Designing a minibinder for a bacterial YhcH/YjgK/YiaL family protein

The target is a bacterial YhcH/YjgK/YiaL family protein.

Target sequence: MIIDRLEKASLYQGVHKRLAVALDYLRNTDLGKIAPGTYEIEGRKVYVMVQQYETKLREKGRWEAHRKYIDVQFVHQGAELFGYANLGEMKEIQYDETKDFLSLQGEERGDFFRVSQGTLVILFPQDAHMPGMAISAPQPVKKFVVKVAIEG

Starting binder sequence: GGKSAAEAKELAERLMFDINNFQADSDDQAKQKAAIKKALEELLDIAQNGDKEARQYALQALKSLVFQAEVGPPDNLVFDPNTLAMIKKILAQ

Here is the predicted structure of the unmutated complex.
């Protein structure tokens, strides 16, 4: 897992060619003007989910991972509580191949931290995560989740 | 009536917000579904009957919604397959 500020994104552009595309998108786009929705950046190889939602109570949090895509998450507005653990500490429940969504059970494990406005989180297939939780009370968040295909 | 491009954009943003905040275990699930259905119907009307700029925004939003249904988390609101097929048919025109 990489967690940093968006202005430091150039440090990570060499990790994967499509990760560079995702990071350039986030740095060079007027994110405040992008409506919620799901949009292609480079076909289905790089696409973005622009999400606007209220954070949910921690009890409703859900552990997940992705096998085929790197997650590049950027909080544009607001803040959320974010859970992290290595996939090896998790129990795998079900993999939805069409959606590239691995459902996991954490068994009281993981590290939880605040992800606030301007924070970049890069998640690889071994990075189990629980996003979108309220720090205290539910609050509005605008978040960009760029999906970066690893293969192909 | 004739909705503007700004009204189409605002409607699309409201629809996506409601979808992203949908709670299947909520006591008001039926009200949430009804609001989402109503907003979707209004957006579909704009896509078919609006002026050129408003239609472009509505079609883009519908394309985005279909894409999200295909690739988004499995716990998101699941649209009826007939509804998704209808949206895809409109997008192909």
């Amino acid at each position: 897992m990489i967690i940093d500020r968006l202005e430091k994104a150039s440090l990570y552009q060499g990790v994967h060619k499509r990760l560079a595309v995702a990071l350039d998108y986030l740095r060079n786009t007027d994110l405040g003007k992008i409506a919620p929705g799901t949009y292609e950046i480079e076909g289905r190889k790089v696409y973005v989910m622009v999400q606007q939602y209220e954070t949910k109570l921690r009890e409703k949090g859900r552990w997940e991972a992705h096998r085929k895509y790197i997650d590049v998450q950027f909080v544009h507005q607001g803040a959320e509580l974010f859970g992290y653990a290595n996939l090896g500490e998790m129990k795998e429940i079900q993999y939805d191949e069409t959606k590239d969504f691995l459902s996991l059970q954490g068994e009281e494990r993981g590290d939880f931290f605040r992800v606030s406005q301007g924070t970049l989180v890069i998640l690889f297939p071994q990075d189990a995560h629980m996003p979108g939780m309220a720090i205290s009370a539910p609050q509005p968040v605008k978040k960009f989740v760029v999906k970066v295909a690893i293969e192909g | 009536g004739g909705k503007s491009a700004a009204e189409a954009k605002e409607l699309a943003e409201r629809l996506m917000f409601d979808i992203n905040n949908f709670q299947a275990d909520s006591d008001d699930q039926a009200k949430q579904k009804a609001a989402i259905k109503k907003a979707l119907e209004e957006l579909l009307d704009i896509a078919q009957n609006g002026d050129k700029e408003a239609r472009q925004y509505a079609l883009q939003a519908l394309k985005s919604l279909v894409f999200q249904a295909e690739v988004g988390p499995p716990d998101n609101l699941v649209f009826d397959p007939n509804t998704l097929a209808m949206i895809k048919k409109i997008l192909a025109q």

Every structure and binding outcome here is a computed prediction, with no laboratory measurement behind it.

What happens when the binder's asparagine 20 changes to tyrosine, asparagine 21 to arginine and phenylalanine 67 to glutamine?

Result: Predicted affinity decreases sharply, so the starting binder remains the working design. Originally, Asn20 only grazes the target, Asn21 rests against target Tyr53 and hydrogen-bonds to the Glu54 backbone, and Phe67 lies across target Thr38, Tyr39, Glu40, Arg44 and Tyr47. The mutant cannot be placed reliably, perhaps because the contact faces of helices 1 and 3 change together.

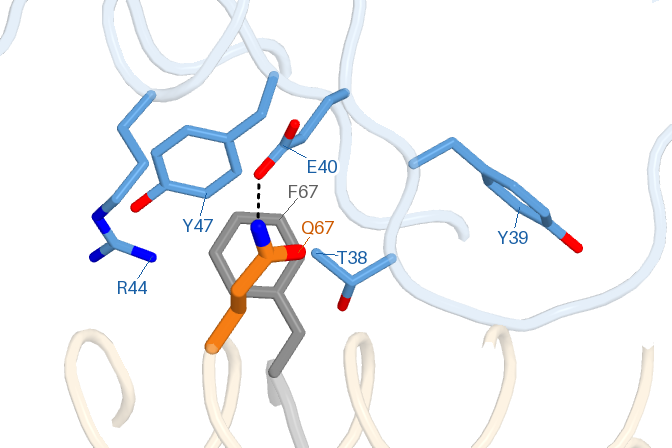
Phenylalanine 67 to glutamine, with the old side chain gray, the new one orange, and target Thr38, Tyr39, Glu40, Arg44 and Tyr47 blue. In every panel, a dashed line is a polar contact in that particular model; the text goes by what most predictions agree on, which may be fewer bonds.

How does the binder fare with phenylalanine 67 to methionine, alanine 69 to glutamate and proline 74 to glutamate?

Result: It ranks far worse, and the edits are dropped. Met67 touches the same residues as the ring, and Glu69 keeps the backbone hydrogen bond to target Lys99. However, Pro74 sat against target Lys99 and Phe101, whereas Glu74 only brushes Lys99. Binder Asp25 also loses its salt bridge to target Lys60, and either loss could contribute.

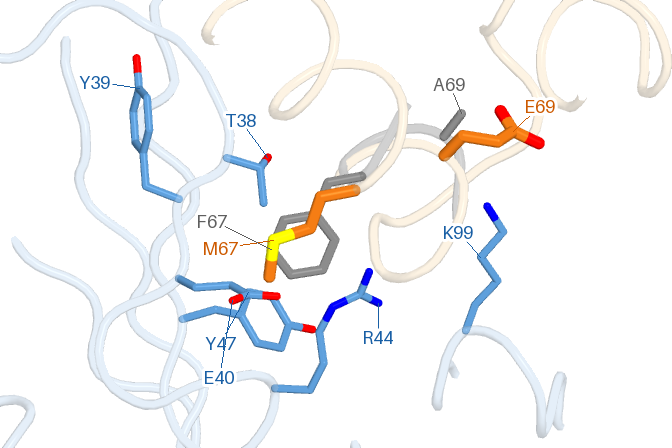
Phenylalanine 67 to methionine and alanine 69 to glutamate, with target Tyr39, Arg44 and Lys99.

What about serine 64 to threonine, proline 74 to valine and aspartate 75 to glutamate?

Result: The combination is predicted to be strongly deleterious and is discarded. Thr64 touches target Thr38 without serine's hydrogen bond to its backbone. Val74 loses target Phe101, and Glu75 gives up the salt bridge to target Arg62. Even conservative replacements can upset the geometry of a polar contact.

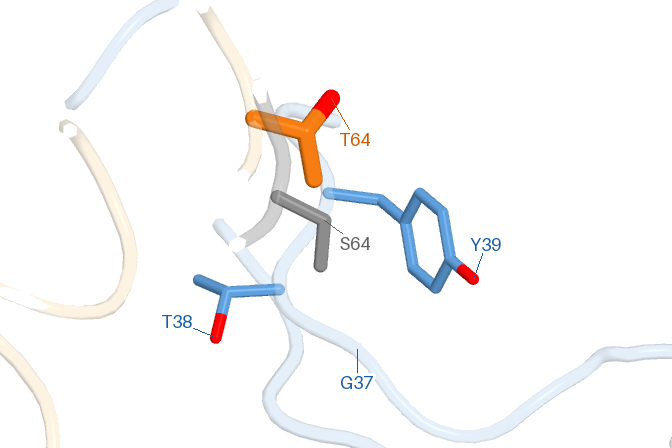
Serine 64 to threonine, beside target Gly37, Thr38 and Tyr39.

What follows from phenylalanine 67 to tryptophan, alanine 69 to glutamine and glycine 72 to tyrosine?

Result: This mutant is expected to be a much weaker binder and is set aside. Ala69 and Gly72 both used their backbones to hydrogen-bond with target Lys99. Larger side chains may obstruct that close approach, though there is no dependable model of the new complex.

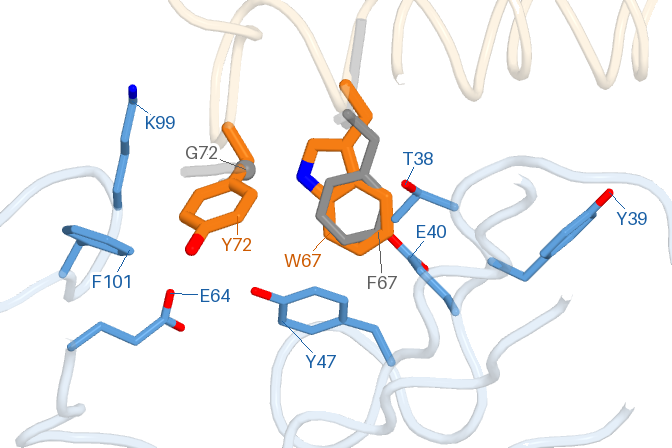
Phenylalanine 67 to tryptophan and glycine 72 to tyrosine, with target Tyr47, Lys99 and Phe101.

How do asparagine 20 to glutamine and proline 73 to aspartate affect the design?

Result: Predicted affinity increases, and this mutant becomes the working design. Where Asn20 scarcely met the target, Gln20 hydrogen-bonds to the backbone of target Val50 and Gln52. Its extra methylene plausibly brings the amide within reach of that strand. Asp73 keeps proline's contact with target Phe101 but approaches the similarly charged Glu64, making Gln20 the likelier contributor, although neither edit is tested alone.

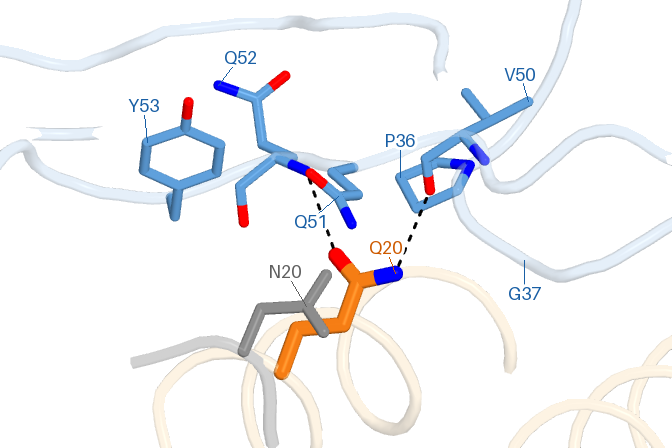
Asparagine 20 to glutamine, beside target Val50, Gln51 and Gln52.

What if phenylalanine 17 changes to asparagine, valine 71 to methionine and aspartate 75 to glutamate?

Result: The mutant ranks worse, so the working design stays. Asn17 still meets target Gln52, Met71 adds target Arg44 to valine's contact with Tyr47, and Glu75 preserves the salt bridge to target Arg62. These contacts do not explain the decline.

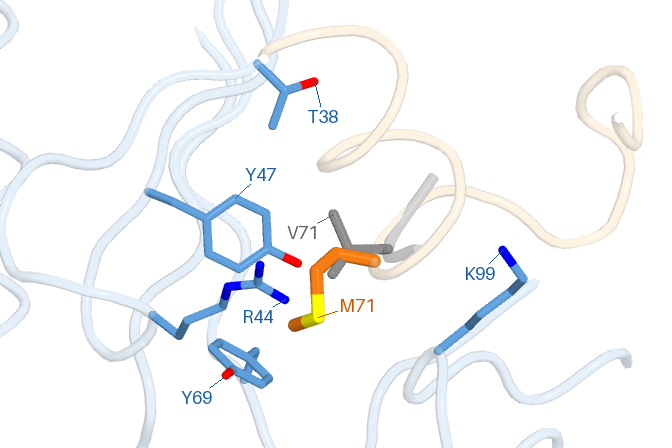
Valine 71 to methionine, near target Arg44 and Tyr47.

What comes of asparagine 21 to isoleucine, serine 64 to tyrosine and glycine 72 to lysine?

Result: Predicted affinity decreases greatly, and no edit is kept. In the working design, Asn21 hydrogen-bonds to the target backbone at Gln52 and Glu54, as Ser64 does at Thr38. Isoleucine's side chain cannot form such bonds, and tyrosine is far longer than serine. Either might matter, but the mutant's placement is uncertain.

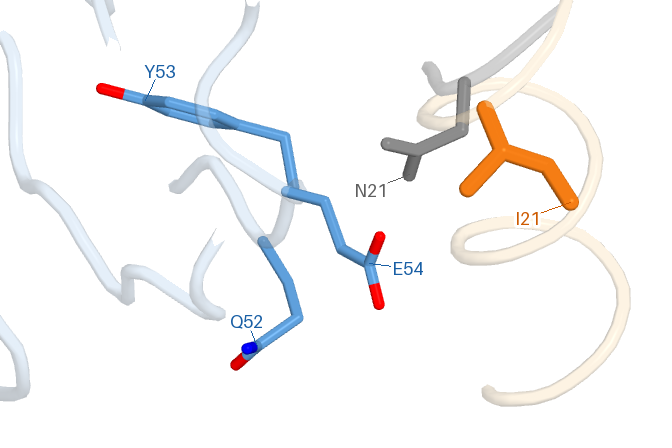
Asparagine 21 to isoleucine, overlaid on the working design's pose beside target Gln52, Tyr53 and Glu54.

Where do aspartate 18 to methionine and phenylalanine 67 to leucine leave the binder?

Result: The pair is predicted to be roughly neutral and is not adopted. Neither residue at position 18 engages the target steadily. Leu67 retains target Thr38, Tyr39 and Arg44 while losing Glu40 and Tyr47, which suggests that this patch does not require an aromatic ring.

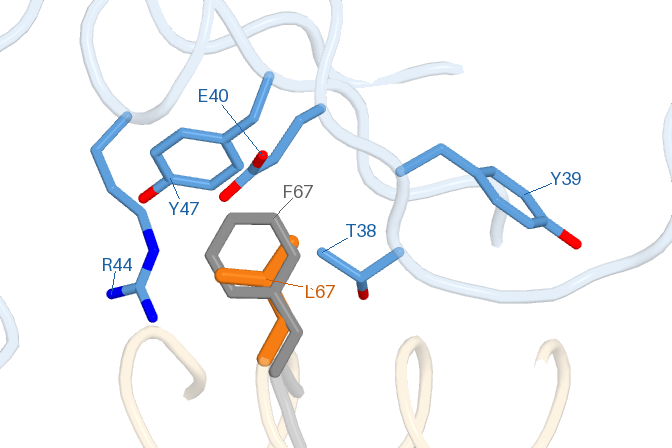
Phenylalanine 67 to leucine, with target Thr38, Tyr39 and Arg44.

What is the effect of phenylalanine 17 to tyrosine, lysine 37 to glutamate and glutamine 68 to threonine?

Result: Together they are predicted to be beneficial, and all enter the working design. Tyr17 keeps the contact with target Gln52, Thr68 keeps the hydrogen bond to target Thr38, and position 37 still has no lasting target partner. Elsewhere, binder Asp73 is no longer close to target Glu64 and Pro74 gains target Asp96, while Gly72 loses its bond to target Lys99. Reduced repulsion may help, but no single edit can be credited.

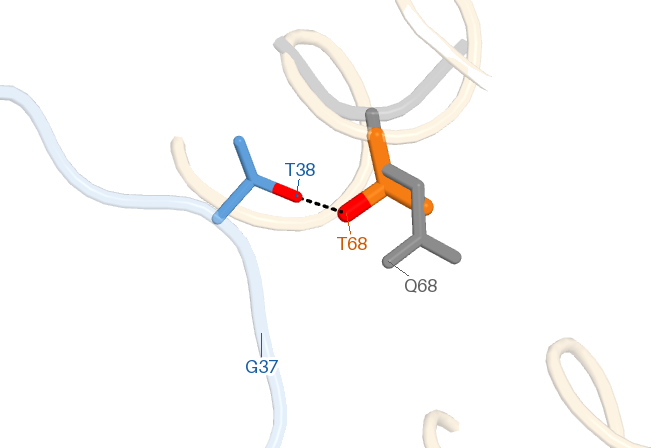
Glutamine 68 to threonine, beside target Gly37 and Thr38.

How does a mutant with asparagine 21 to isoleucine, phenylalanine 67 to asparagine and proline 74 to tryptophan compare?

Result: It ranks far worse and is abandoned. The edits remove Asn21's hydrogen-bonding amide, Phe67's broad nonpolar surface and the compact proline that met target Asp96, Lys99 and Phe101. No trustworthy arrangement emerges to show what replaces those contacts.

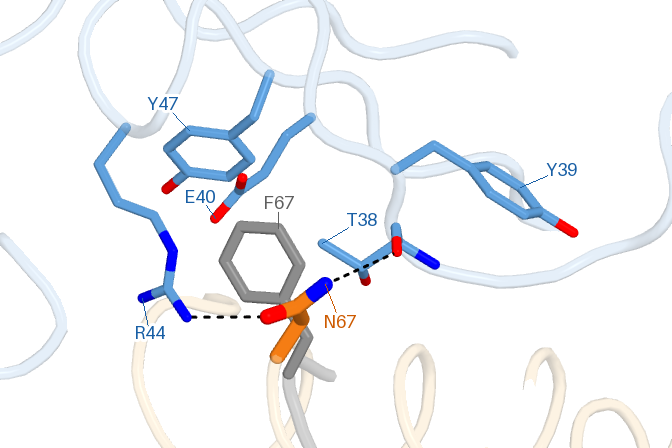
Phenylalanine 67 to asparagine, with target Thr38, Arg44 and Tyr47.

What happens with aspartate 18 to methionine, phenylalanine 67 to leucine and leucine 77 to tyrosine?

Result: The mutant is expected to be a stronger binder and becomes the working design. Leu67 covers target Thr38, Glu40 and Arg44, a smaller patch than the ring did, while positions 18 and 77 remain without steady target contacts. Binder Gly72 regains its bond to target Lys99, but Asn21, Asp73 and Pro74 lose target Glu54, Phe101 and Asp96, respectively. The earlier neutral pair hints at a role for Tyr77, but the background has changed too, and the contacts offer no clear explanation.

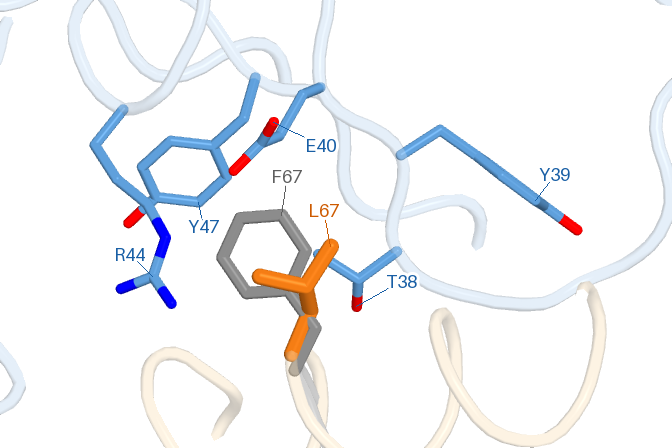
Phenylalanine 67 to leucine, with target Thr38, Glu40 and Arg44.

What do glutamine 20 to asparagine and asparagine 21 to valine do?

Result: Predicted affinity decreases steeply, and both edits are dropped. The shorter Asn20 touches target Gln51 and still bonds to the Gln52 backbone, but misses Val50. Val21 stays against target Tyr53 without asparagine's bond to Gln52. Hydrogen bonding along this strand appears to matter more than simply touching it.

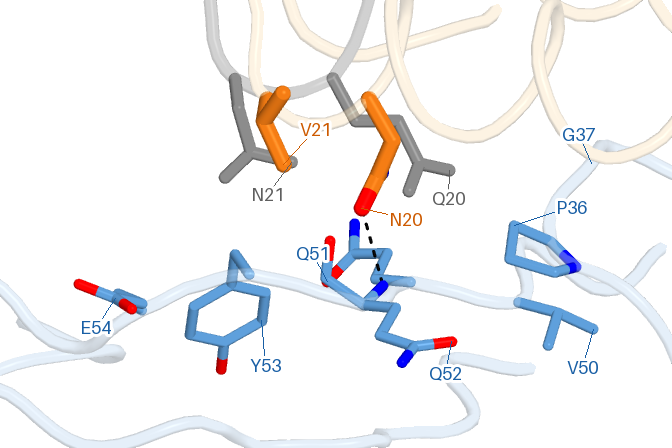
Glutamine 20 to asparagine and asparagine 21 to valine, with target Val50, Gln52 and Tyr53.

How about glutamate 13 to aspartate, tyrosine 17 to leucine and glutamine 20 to serine?

Result: This set is predicted to be deleterious and is not kept. Asp13 has only a faint version of glutamate's contact with target Ala35, while Leu17 keeps target Gln52 and adds Pro36. Ser20 bonds to the target backbone at Gln52 but no longer at Val50. Binder Met16 also loses target Pro36 and Gly37, and Asn21 loses its hydrogen bond, suggesting that helix 1 sits less snugly.

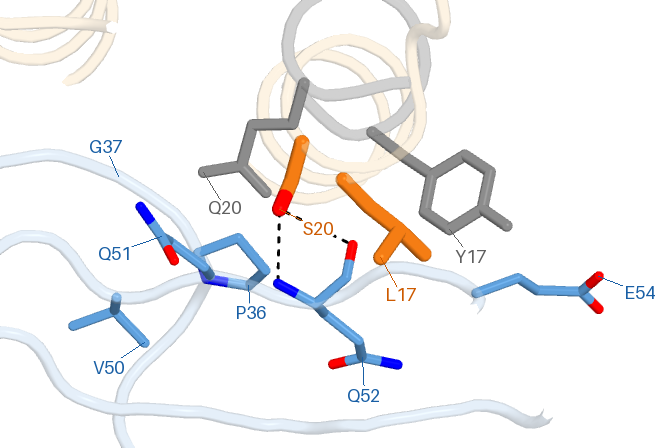
Glutamine 20 to serine and tyrosine 17 to leucine, with target Pro36, Val50 and Gln52.

What if glutamine 20 changes to methionine and leucine 67 to alanine?

Result: A much weaker binder is expected, so the working design stands. Met20 lies against target Pro36, Gln51 and Gln52 but lacks glutamine's hydrogen bonds, and little Ala67 reaches only target Thr38. Other losses include binder Glu70's salt bridge to target Arg44. Gains elsewhere, such as binder Asp25 pairing with target Lys60, apparently do not compensate.

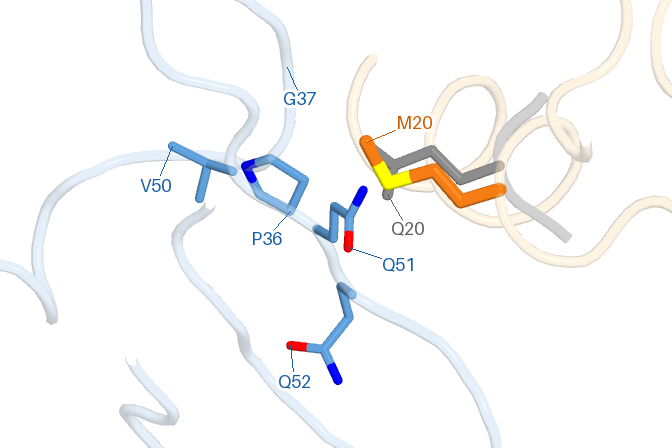
Glutamine 20 to methionine, beside target Pro36, Gln51 and Gln52.

How does glutamine 20 to methionine fare alongside leucine 67 to phenylalanine and tyrosine 77 to leucine?

Result: The mutant ranks worse than the working design and is discarded. Met20 again trades hydrogen bonds for packing, here against target Pro36 and Gln51. Phe67 recovers target Tyr39 and Tyr47, and position 77 still lacks a steady partner. The milder decline than with Ala67 fits a need for bulk there, although position 77 also differs.

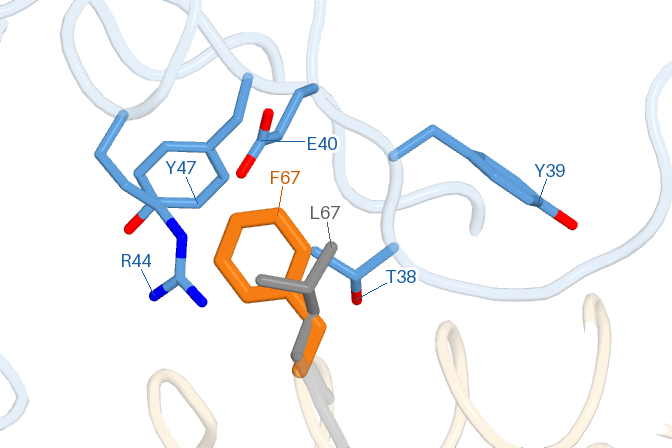
Leucine 67 to phenylalanine, with target Tyr39, Arg44 and Tyr47.

What follows from serine 64 to methionine, valine 71 to serine and proline 74 to tryptophan?

Result: The edits are predicted to be highly deleterious and are left behind. Met64 spreads over target Gly37, Thr38 and Tyr39 without serine's hydrogen bond. Ser71 keeps target Tyr47 and adds Met49, while Trp74 leaves target Phe101 for Pro131 and Gly132. Binder Ala69 and Gly72 lose their backbone bonds to target Lys99, suggesting a displaced loop.

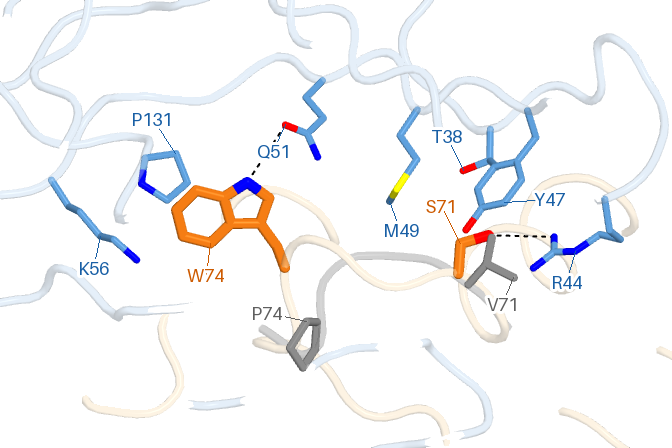
Valine 71 to serine and proline 74 to tryptophan, with target Tyr47, Met49 and Pro131.

What comes of glutamate 13 to arginine, serine 64 to aspartate and leucine 67 to proline?

Result: The mutant ranks far worse, leaving the working design unchanged. Glu13 touched target Ala35, and Ser64 and Leu67 both met target Thr38, but their replacements cannot be located with confidence. Proline may distort helix 3, and aspartate cannot ordinarily donate a hydrogen bond as serine's hydroxyl can.

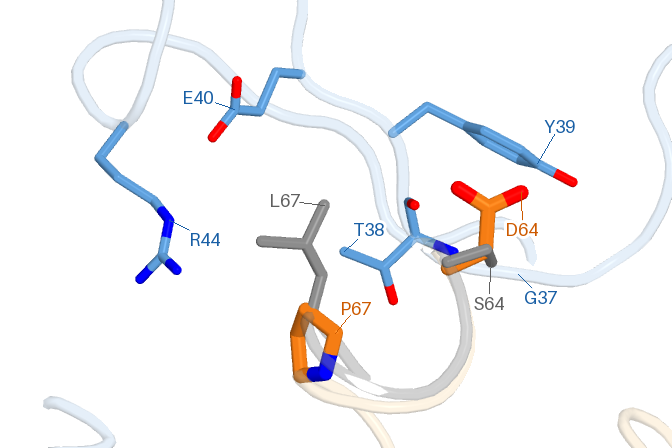
Leucine 67 to proline and serine 64 to aspartate, overlaid on the working design's pose near target Thr38, Glu40 and Arg44.

The best design overall ranks far better than the start and carries Tyr17, Met18, Gln20, Glu37, Leu67, Thr68, Asp73 and Tyr77.

Final sequence: GGKSAAEAKELAERLMYMIQNFQADSDDQAKQKAAIEKALEELLDIAQNGDKEARQYALQALKSLVLTAEVGDPDNYVFDPNTLAMIKKILAQ

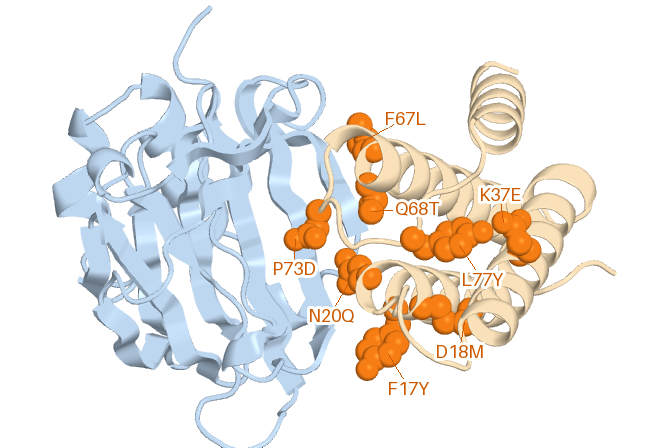
The final complex, with the target pale blue, the binder pale orange and side chains that differ from the start as orange spheres.

On the binder's helix 1, the predictions favor amides that reach the target backbone: Gln20 for Val50 and Gln52, and Asn21 for Gln52. Binder Glu13, Met16 and Tyr17 add packing against target Ala35, Pro36, Gly37 and Gln52. On helix 3, they favor small hydrogen-bonding residues, Ser64 and Thr68, at target Thr38, and a sizeable hydrophobic residue, leucine or phenylalanine, at 67. Binder Glu70 pairs with target Arg44, and Val71 rests against target Tyr47.

Around the following loop, the favored design offers the backbones of Ala69 and Gly72 to target Lys99, Pro74 to target Phe101 and Asp75 to target Arg62, while tolerating Asp73 near target Glu64. Because the edits come in groups, each preference is an inference. Overall, the predictions favor keeping Pro74 and the backbone hydrogen bonds, and avoiding nonpolar replacements at 20 and 21, bulk at 64 and 72, and tiny, polar or helix-breaking residues at 67.